# Substitutions in a minibinder for a NifU N-terminal domain protein

The target is a bacterial NIF system FeS cluster assembly NifU N-terminal domain-containing protein.

Target sequence: MDRQEAIEFLLDHYENPRNYGPLEEADVSLKGGNPGCADVITMYGRFDEQGRLAQVQWEGEGCTISRAAASYVTELTRGMTAEEIENLSFEDLIEDLGREVVMTRPTCATLALGTLKRGVHEYRMRKLSQQDDAPKQAHEQPQPPQSPQPGSAQ

Starting binder sequence: MSEWTDEDFDELKEEMSRQSAYFDEIFRRVRDMVRSGASPEELLEYGESLPPDEYLDYMIVYRYLMRRR

Co-folded model of the target and the binder:
Amino acid sequence: MDRQEAIEFLLDHYENPRNYGPLEEADVSLKGGNPGCADVITMYGRFDEQGRLAQVQWEGEGCTISRAAASYVTELTRGMTAEEIENLSFEDLIEDLGREVVMTRPTCATLALGTLKRGVHEYRMRKLSQQDDAPKQAHEQPQPPQSPQPGSAQ
Amino acid sequence: MSEWTDEDFDELKEEMSRQSAYFDEIFRRVRDMVRSGASPEELLEYGESLPPDEYLDYMIVYRYLMRRR
Repeated sequence: MDRQEAIEFLLDHYENPRNYGPLEEADVSLKGGNPGCADVITMYGRFDEQGRLAQVQWEGEGCTISRAAASYVTELTRGMTAEEIENLSFEDLIEDLGREVVMTRPTCATLALGTLKRGVHEYRMRKLSQQDDAPKQAHEQPQPPQSPQPGSAQ
Repeated sequence: MSEWTDEDFDELKEEMSRQSAYFDEIFRRVRDMVRSGASPEELLEYGESLPPDEYLDYMIVYRYLMRRR
């Protein structure tokens, strides 16, 4: 991808953000930020019964690169399993966005995917805790209802 | 407890205001160039001379202004 193509790609995602807005009762809802960039991106996700990311949304404020990257990440990750998302390469993301344009600001370019990876990881840990964990150490069975119900949406 | 609070949002909103000031500076720069007689072609050439990430931000302002001519 040449420089001009990368610029046009990033401008399109910035000006026409895909999947922008919150997602109610999401399995994943995590706010991420970079102190050096002053960016705030929240990533939302809902997995289907097959364990694939059926819906992914984002919202927030940030520089041009971080907002365009968030928009692209929602398209990239839709339909992936949690494991596939956690294994996505940040270097591949940078190449997809246009390395020549984003390489000086990698923390902006990677914020959305990094936030989603952490949210997906925390979701998996919560599910494991809900299967066996009590609110206190050896407390009785916890109430799992804090988690979204991916199949409960009619 | 909560994943985030209204206070967390307010603090981060303050930092985002500094990024907004960055775009205001680009807008002021372009306005000064126009007042000095720069043509649309000269404005584009200026943007193209910037590092690629700055060119991206510049193009946000440039395209906004070109649409309002």

All structures here are computer models, and every effect on binding is predicted from them rather than measured.

## L to S at position 56

Does changing the binder's L to S at position 56 make the modelled association less stable? Yes, far less stable, so the starting design remains the parent sequence, the one on which the next mutant is built.

L56, in the binder's fourth helix, nestles among target I7, L10, L11, T64, I65 and V101. With serine, no reliable bound arrangement emerges. A small polar side chain probably cannot cover this largely nonpolar patch.

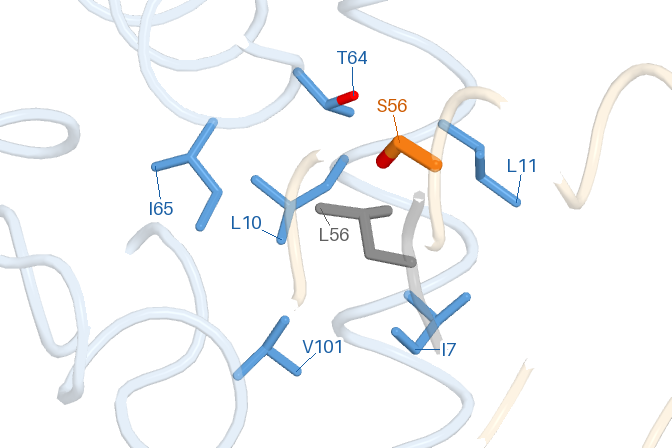
L to S at position 56 is overlaid on the parent's pose, with the old side chain gray, the new one orange, and target I7, L10, L11, T64, I65 and V101 blue. Throughout, dashed lines are the polar contacts of just the one model drawn; the text goes by what most predictions agree on, which may be fewer bonds.

## Y to S at position 55 and R to P at position 67

Do Y to S at position 55 and R to P at position 67 together compromise predicted binding? They do, and the parent sequence stays.

Binder Y55 rests against target I7, and binder R67 forms a salt bridge with target E15. The mutant cannot be placed with confidence. Serine lacks the aromatic ring, while proline removes the charge and tends to disrupt helices, so either could be responsible.

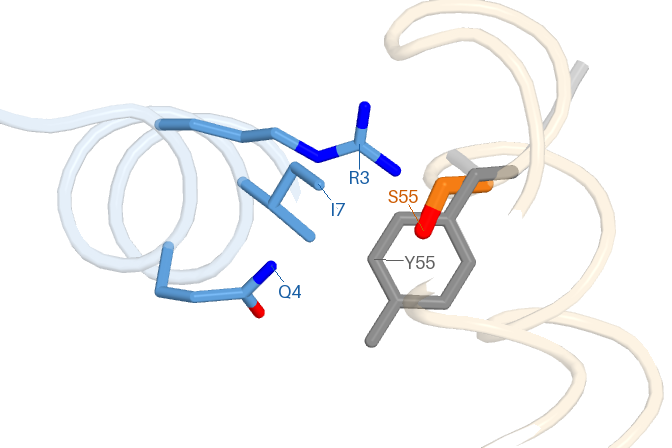
Y to S at position 55 is shown with target R3, Q4 and I7.

## E to Y at position 3 and E to F at position 48

What about E to Y at position 3 with E to F at position 48: gain, loss, or wash? A predicted wash, and neither is kept.

These binder positions, in a loop and the third helix respectively, make no lasting contact with the target before or after. The new rings apparently have nothing there to engage.

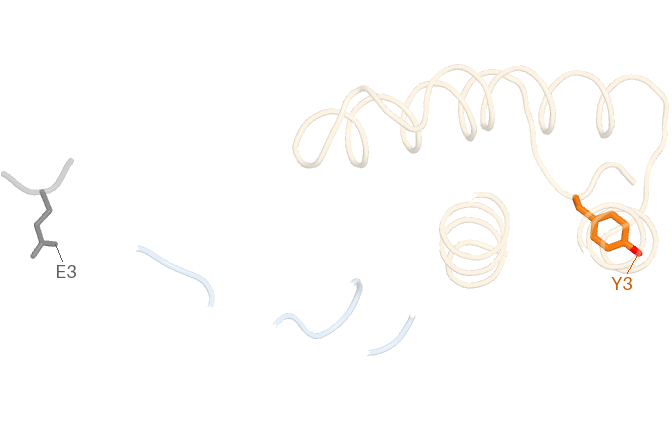
E to Y at position 3 is shown with the old binder overlaid on the new pose and no target residue nearby.

## I to N at position 60

Should we expect the mutant with I to N at position 60 to bind worse than the parent sequence? Yes, it is predicted to be far worse, and it is dropped.

I60, in the binder's fourth helix, lies against target L11, Y14 and T64. Asparagine leaves the binder without a convincing placement, perhaps because its amide would have to shed water without finding hydrogen-bond partners.

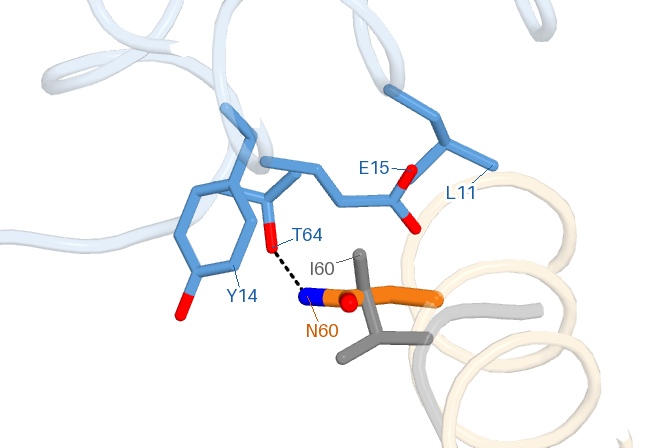
I to N at position 60 is shown with target L11, Y14, E15 and T64.

## I to A at position 60

Is I to A at position 60 better, worse, or the same for predicted binding? Better, and this mutant becomes the parent sequence.

Alanine keeps the contact with target Y14 and gives up those with L11 and T64. How can touching less help? A smaller side chain may let the helix settle more comfortably. Taken with asparagine, the result suggests that this position suits something both small and nonpolar.

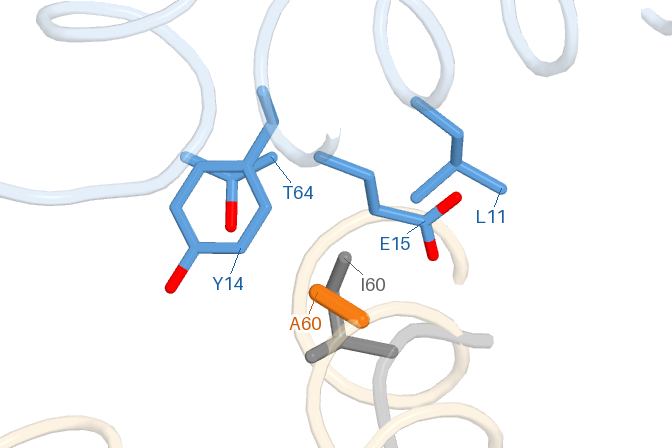
I to A at position 60 is shown with target L11, Y14, E15 and T64.

## S to D at position 17 and L to Q at position 50

Is S to D at position 17 with L to Q at position 50 a good idea or a bad one? A bad one: predicted binding drops sharply, and the pair is discarded.

Both sit in binder loops, where S17 grazes target E61 and L50 grazes target R3. The mutant has no dependable pose. Aspartate might repel E61, or the leucine might support the binder's fold, but such faint contacts do not explain so large a loss.

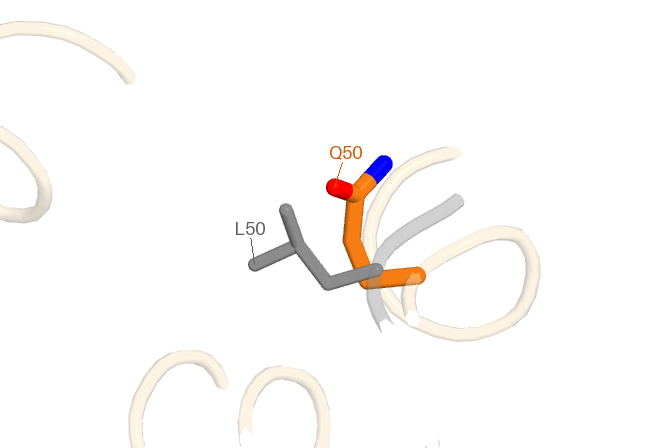
L to Q at position 50 is shown, with no target residue close enough to draw.

## Y to V at position 22 and D to Y at position 57

Do Y to V at position 22 and D to Y at position 57 destabilize the modelled complex? Yes, greatly, so the parent sequence stands.

Binder D57 hydrogen-bonds to the backbone and side chain of target T64 and forms a salt bridge with R105. Binder Y22, in the second helix, has no steady partner. The mutant's placement is uncertain. Swapping a compact acid for a bulky neutral ring is the likelier cause, though the pair does not isolate it.

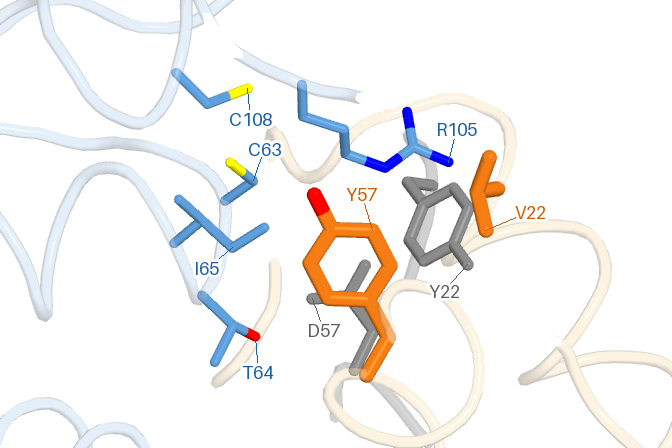
D to Y at position 57 and Y to V at position 22 are shown with target C63, T64, I65, R105 and C108.

## Q to V at position 19

Does Q to V at position 19 compromise binding? No, it is predicted to strengthen it, and valine joins the parent sequence.

In this binder loop, glutamine only brushes target E61, whereas valine packs against it. Binder Y22 also gains a contact with target R105. The short, branched side chain may steady the loop against the target.

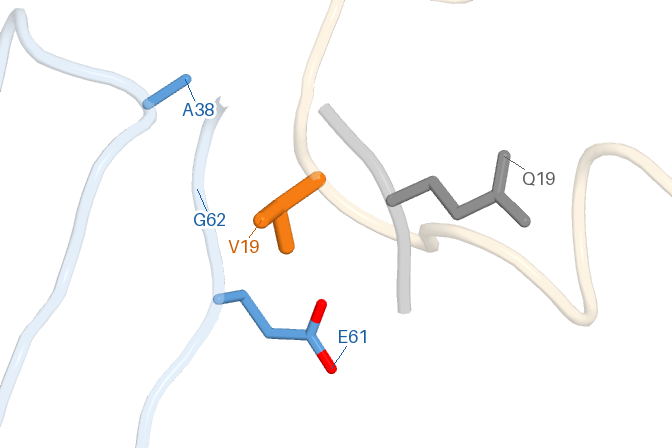
Q to V at position 19 is shown with target A38, E61 and G62, the old binder overlaid on the new pose.

## M to P at position 16

Is M to P at position 16 a gain, a loss, or a wash? A predicted loss, so methionine stays.

M16, in the binder's first helix, leans on target Y14. Proline merely skims target E61, and binder Y22 loses its contact with target R105. Lacking a backbone NH, proline may distort the end of the helix and the loop that follows.

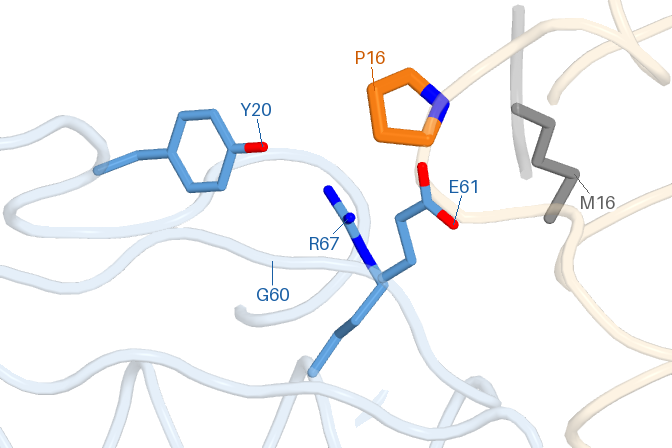
M to P at position 16 is shown with target Y20, G60, E61 and R67, the old binder overlaid on the new pose.

## S to G at position 20 and A to P at position 21

Should S to G at position 20 with A to P at position 21 bind worse than the parent sequence? No, the prediction is better binding, and both are carried forward.

Binder position 20 stays at the fringe, lightly touching target G62 and C63 before, and C63 and R105 after. P21 packs against target R105, where alanine had no steady contact. The pose shifts, and binder V19 now rests on target T64 and hydrogen-bonds through its own backbone to that residue's backbone and side chain. In exchange, binder M16 leaves target Y14, and binder Y22 leaves target C63 and R105.

Glycine permits unusual backbone angles and proline restricts them, so together they may shape a turn that presents V19 to the target. Neither can take the credit alone.

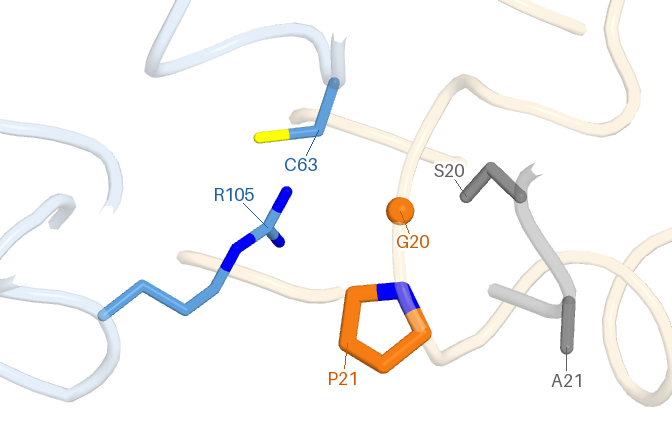
S to G at position 20 and A to P at position 21 are shown with target C63 and R105, the old binder overlaid on the new pose.

## P to D at position 52

Does P to D at position 52 make the predicted association less stable? Yes, much less, and proline is retained.

P52, at the start of the binder's fourth helix, touches target R3, E100 and V101. Aspartate keeps R3 and V101 and even adds a salt bridge to R3, but the E100 contact goes, as does that of binder M59 with target L11. A charge near E100, or the loss of proline's rigidity, may outweigh the new bridge.

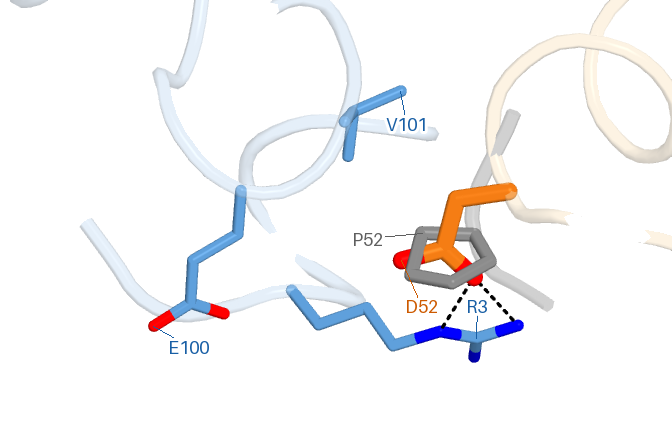
P to D at position 52 is shown with target R3, E100 and V101.

## R to N at position 18 and M to L at position 59

Do R to N at position 18 and M to L at position 59 compromise modelled binding? Yes, and neither is kept.

Binder R18 only grazes target A38, E61, G62 and C63, while asparagine hydrogen-bonds to target Y14 and T64 and packs against C63. Binder position 59 touches target L11 either way. The backbones of binder M16 and S17 gain hydrogen bonds to target R67, but binder V19 trades its hold on target T64 for a contact with A38. That hold may be worth more than everything gained.

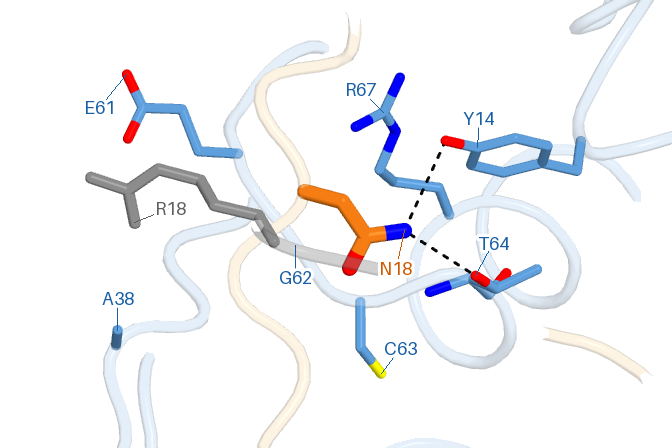
R to N at position 18 is shown with target Y14, A38, E61, G62, C63, T64 and R67.

## S to A at position 36

And S to A at position 36: gain, loss, or wash? A large predicted loss, so serine stays.

Neither residue makes steady contact with the target from this spot in the binder's second helix. Yet binder V19 loses its hydrogen bonds and packing with target T64 and touches G62 instead, while binder Y22 meets target C63. That rearrangement may matter, but the contacts do not explain how a remote substitution causes it.

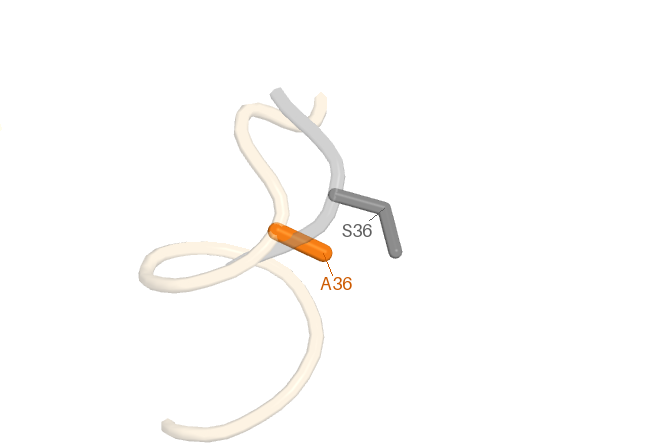
S to A at position 36 is shown, with no target residue close enough to draw.

## Y to E at position 55

Would we expect Y to E at position 55 to bind worse than the parent sequence? Yes, it is predicted to, and it is set aside.

Binder Y55 hydrogen-bonds to target Q4 and lies against I7. Glutamate still touches I7 but replaces the Q4 bond with a salt bridge to target R3, and binder V19 again lets go of target T64. Tyrosine probably fits this surface better, which agrees with the earlier mutant carrying serine here.

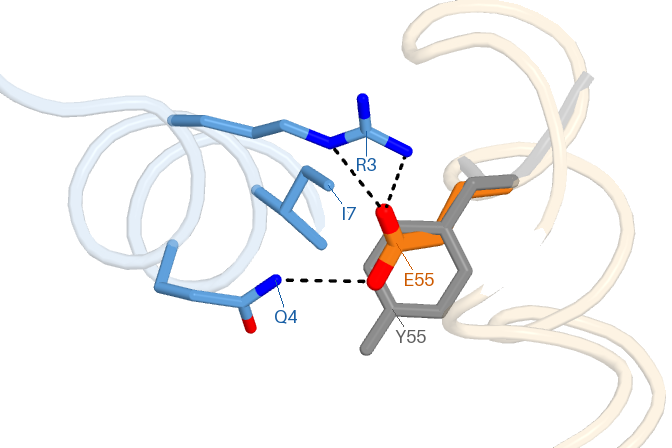
Y to E at position 55 is shown with target R3, Q4 and I7.

## L to V at position 12 and R to N at position 18

Is L to V at position 12 with R to N at position 18 better, worse, or the same? Far worse in predicted binding, so the parent sequence is unchanged.

Position 12, in the binder's first helix, has no steady target contact either way. N18 again replaces arginine's light touches with hydrogen bonds to target Y14 and T64 and packing on C63, and binder V19 again moves from target T64 to A38. Asparagine may compete with V19 for T64, though it is never tested alone.

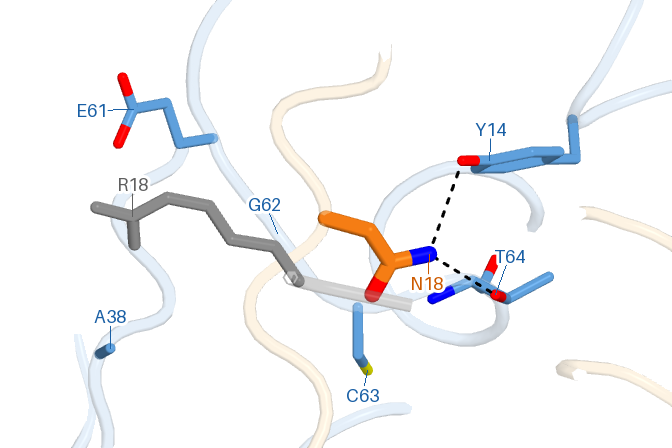
R to N at position 18 is shown with target Y14, A38, E61, G62, C63 and T64.

## Y to F at position 64

Is Y to F at position 64 a good idea or a bad one? A bad one, since predicted binding drops, and tyrosine stays.

Neither ring steadily contacts the target from this site in the binder's fourth helix, so the contacts offer no explanation. The hydroxyl may help the binder hold its own shape.

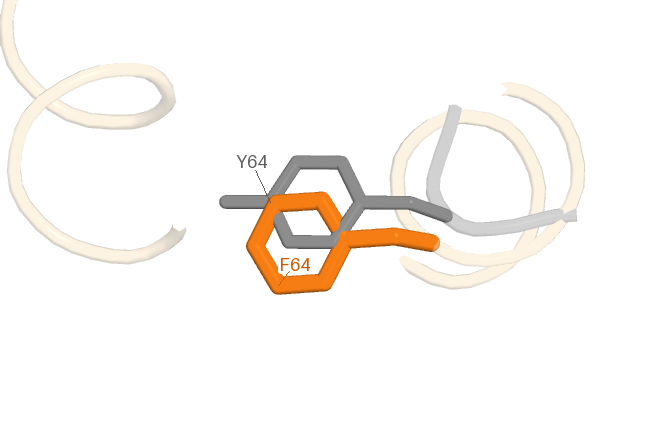
Y to F at position 64 is shown, with no target residue close enough to draw.

## L to D at position 56

Does L to D at position 56 make the computed association less stable? Yes, by a wide margin, and leucine remains.

Leucine's fit among target I7, L10, L11, T64, I65 and V101 gives way to a complex with no trustworthy arrangement. Aspartate is nearer leucine's size than serine is, yet both fare badly, which suggests that this patch needs nonpolar bulk.

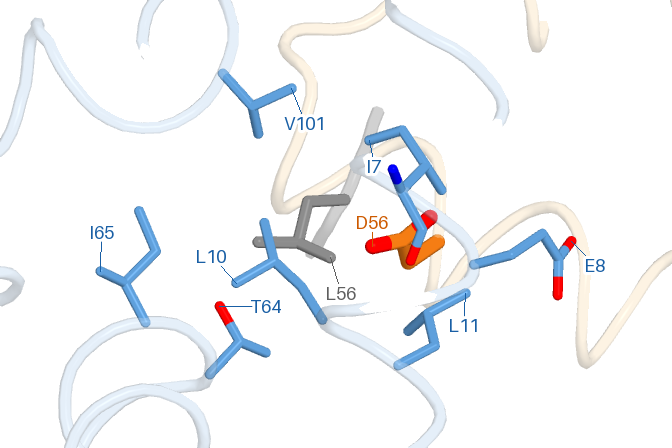
L to D at position 56 is overlaid on the parent's pose, with target I7, E8, L10, L11, T64, I65 and V101.

## R to M at position 63

Does R to M at position 63 compromise predicted binding? Yes, severely, and arginine is kept.

R63, in the binder's fourth helix, forms salt bridges with target E8 and E15 while lying across L11. With methionine, the binder cannot be reliably positioned. Methionine can mimic arginine's nonpolar stem but not its charged tip, so the salt bridges are probably what is missed.

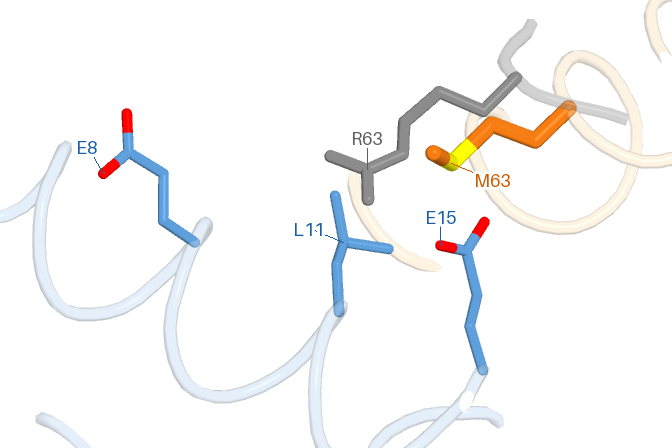
R to M at position 63 is shown with target E8, L11 and E15.

## The resulting design and what the target favors

The best design carries I to A at position 60, Q to V at position 19, S to G at position 20 and A to P at position 21. It is predicted to bind far better than the starting design, and its interface is modelled with confidence.

Final sequence: MSEWTDEDFDELKEEMSRVGPYFDEIFRRVRDMVRSGASPEELLEYGESLPPDEYLDYMAVYRYLMRRR

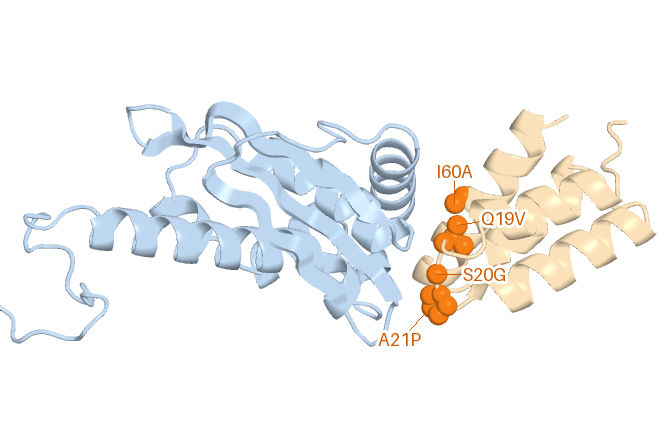
The whole final complex is shown with the target pale blue, the binder pale orange, and side chains that differ from the start as orange spheres.

The predictions favor a binder helix with a nonpolar center. L56 covers the patch around target I7, L10, L11, I65 and V101, flanked by binder P52, Y55 and M59, with a small A60 against target Y14. Complementary charges surround it: binder R63 pairs with target E8 and E15, binder R67 with E15, and binder D53 and D57 engage target T104, R105 and T64. The contributions of D53, D57, M59 and R67 are inferred from contacts, since none is changed alone.

They also favor a binder loop of V19, G20 and P21 that brings backbone hydrogen bonds to target T64 and R105 and sets proline against R105. Every mutant that loses V19's hold on T64 fares worse, whatever it gains.

The predictions argue against polar side chains at binder positions 56 and 60, acids at 52 and 55, proline at 16, loss of the positive charge at 63, and probably asparagine at 18. They also favor keeping binder S36 and Y64, although neither steadily touches the target.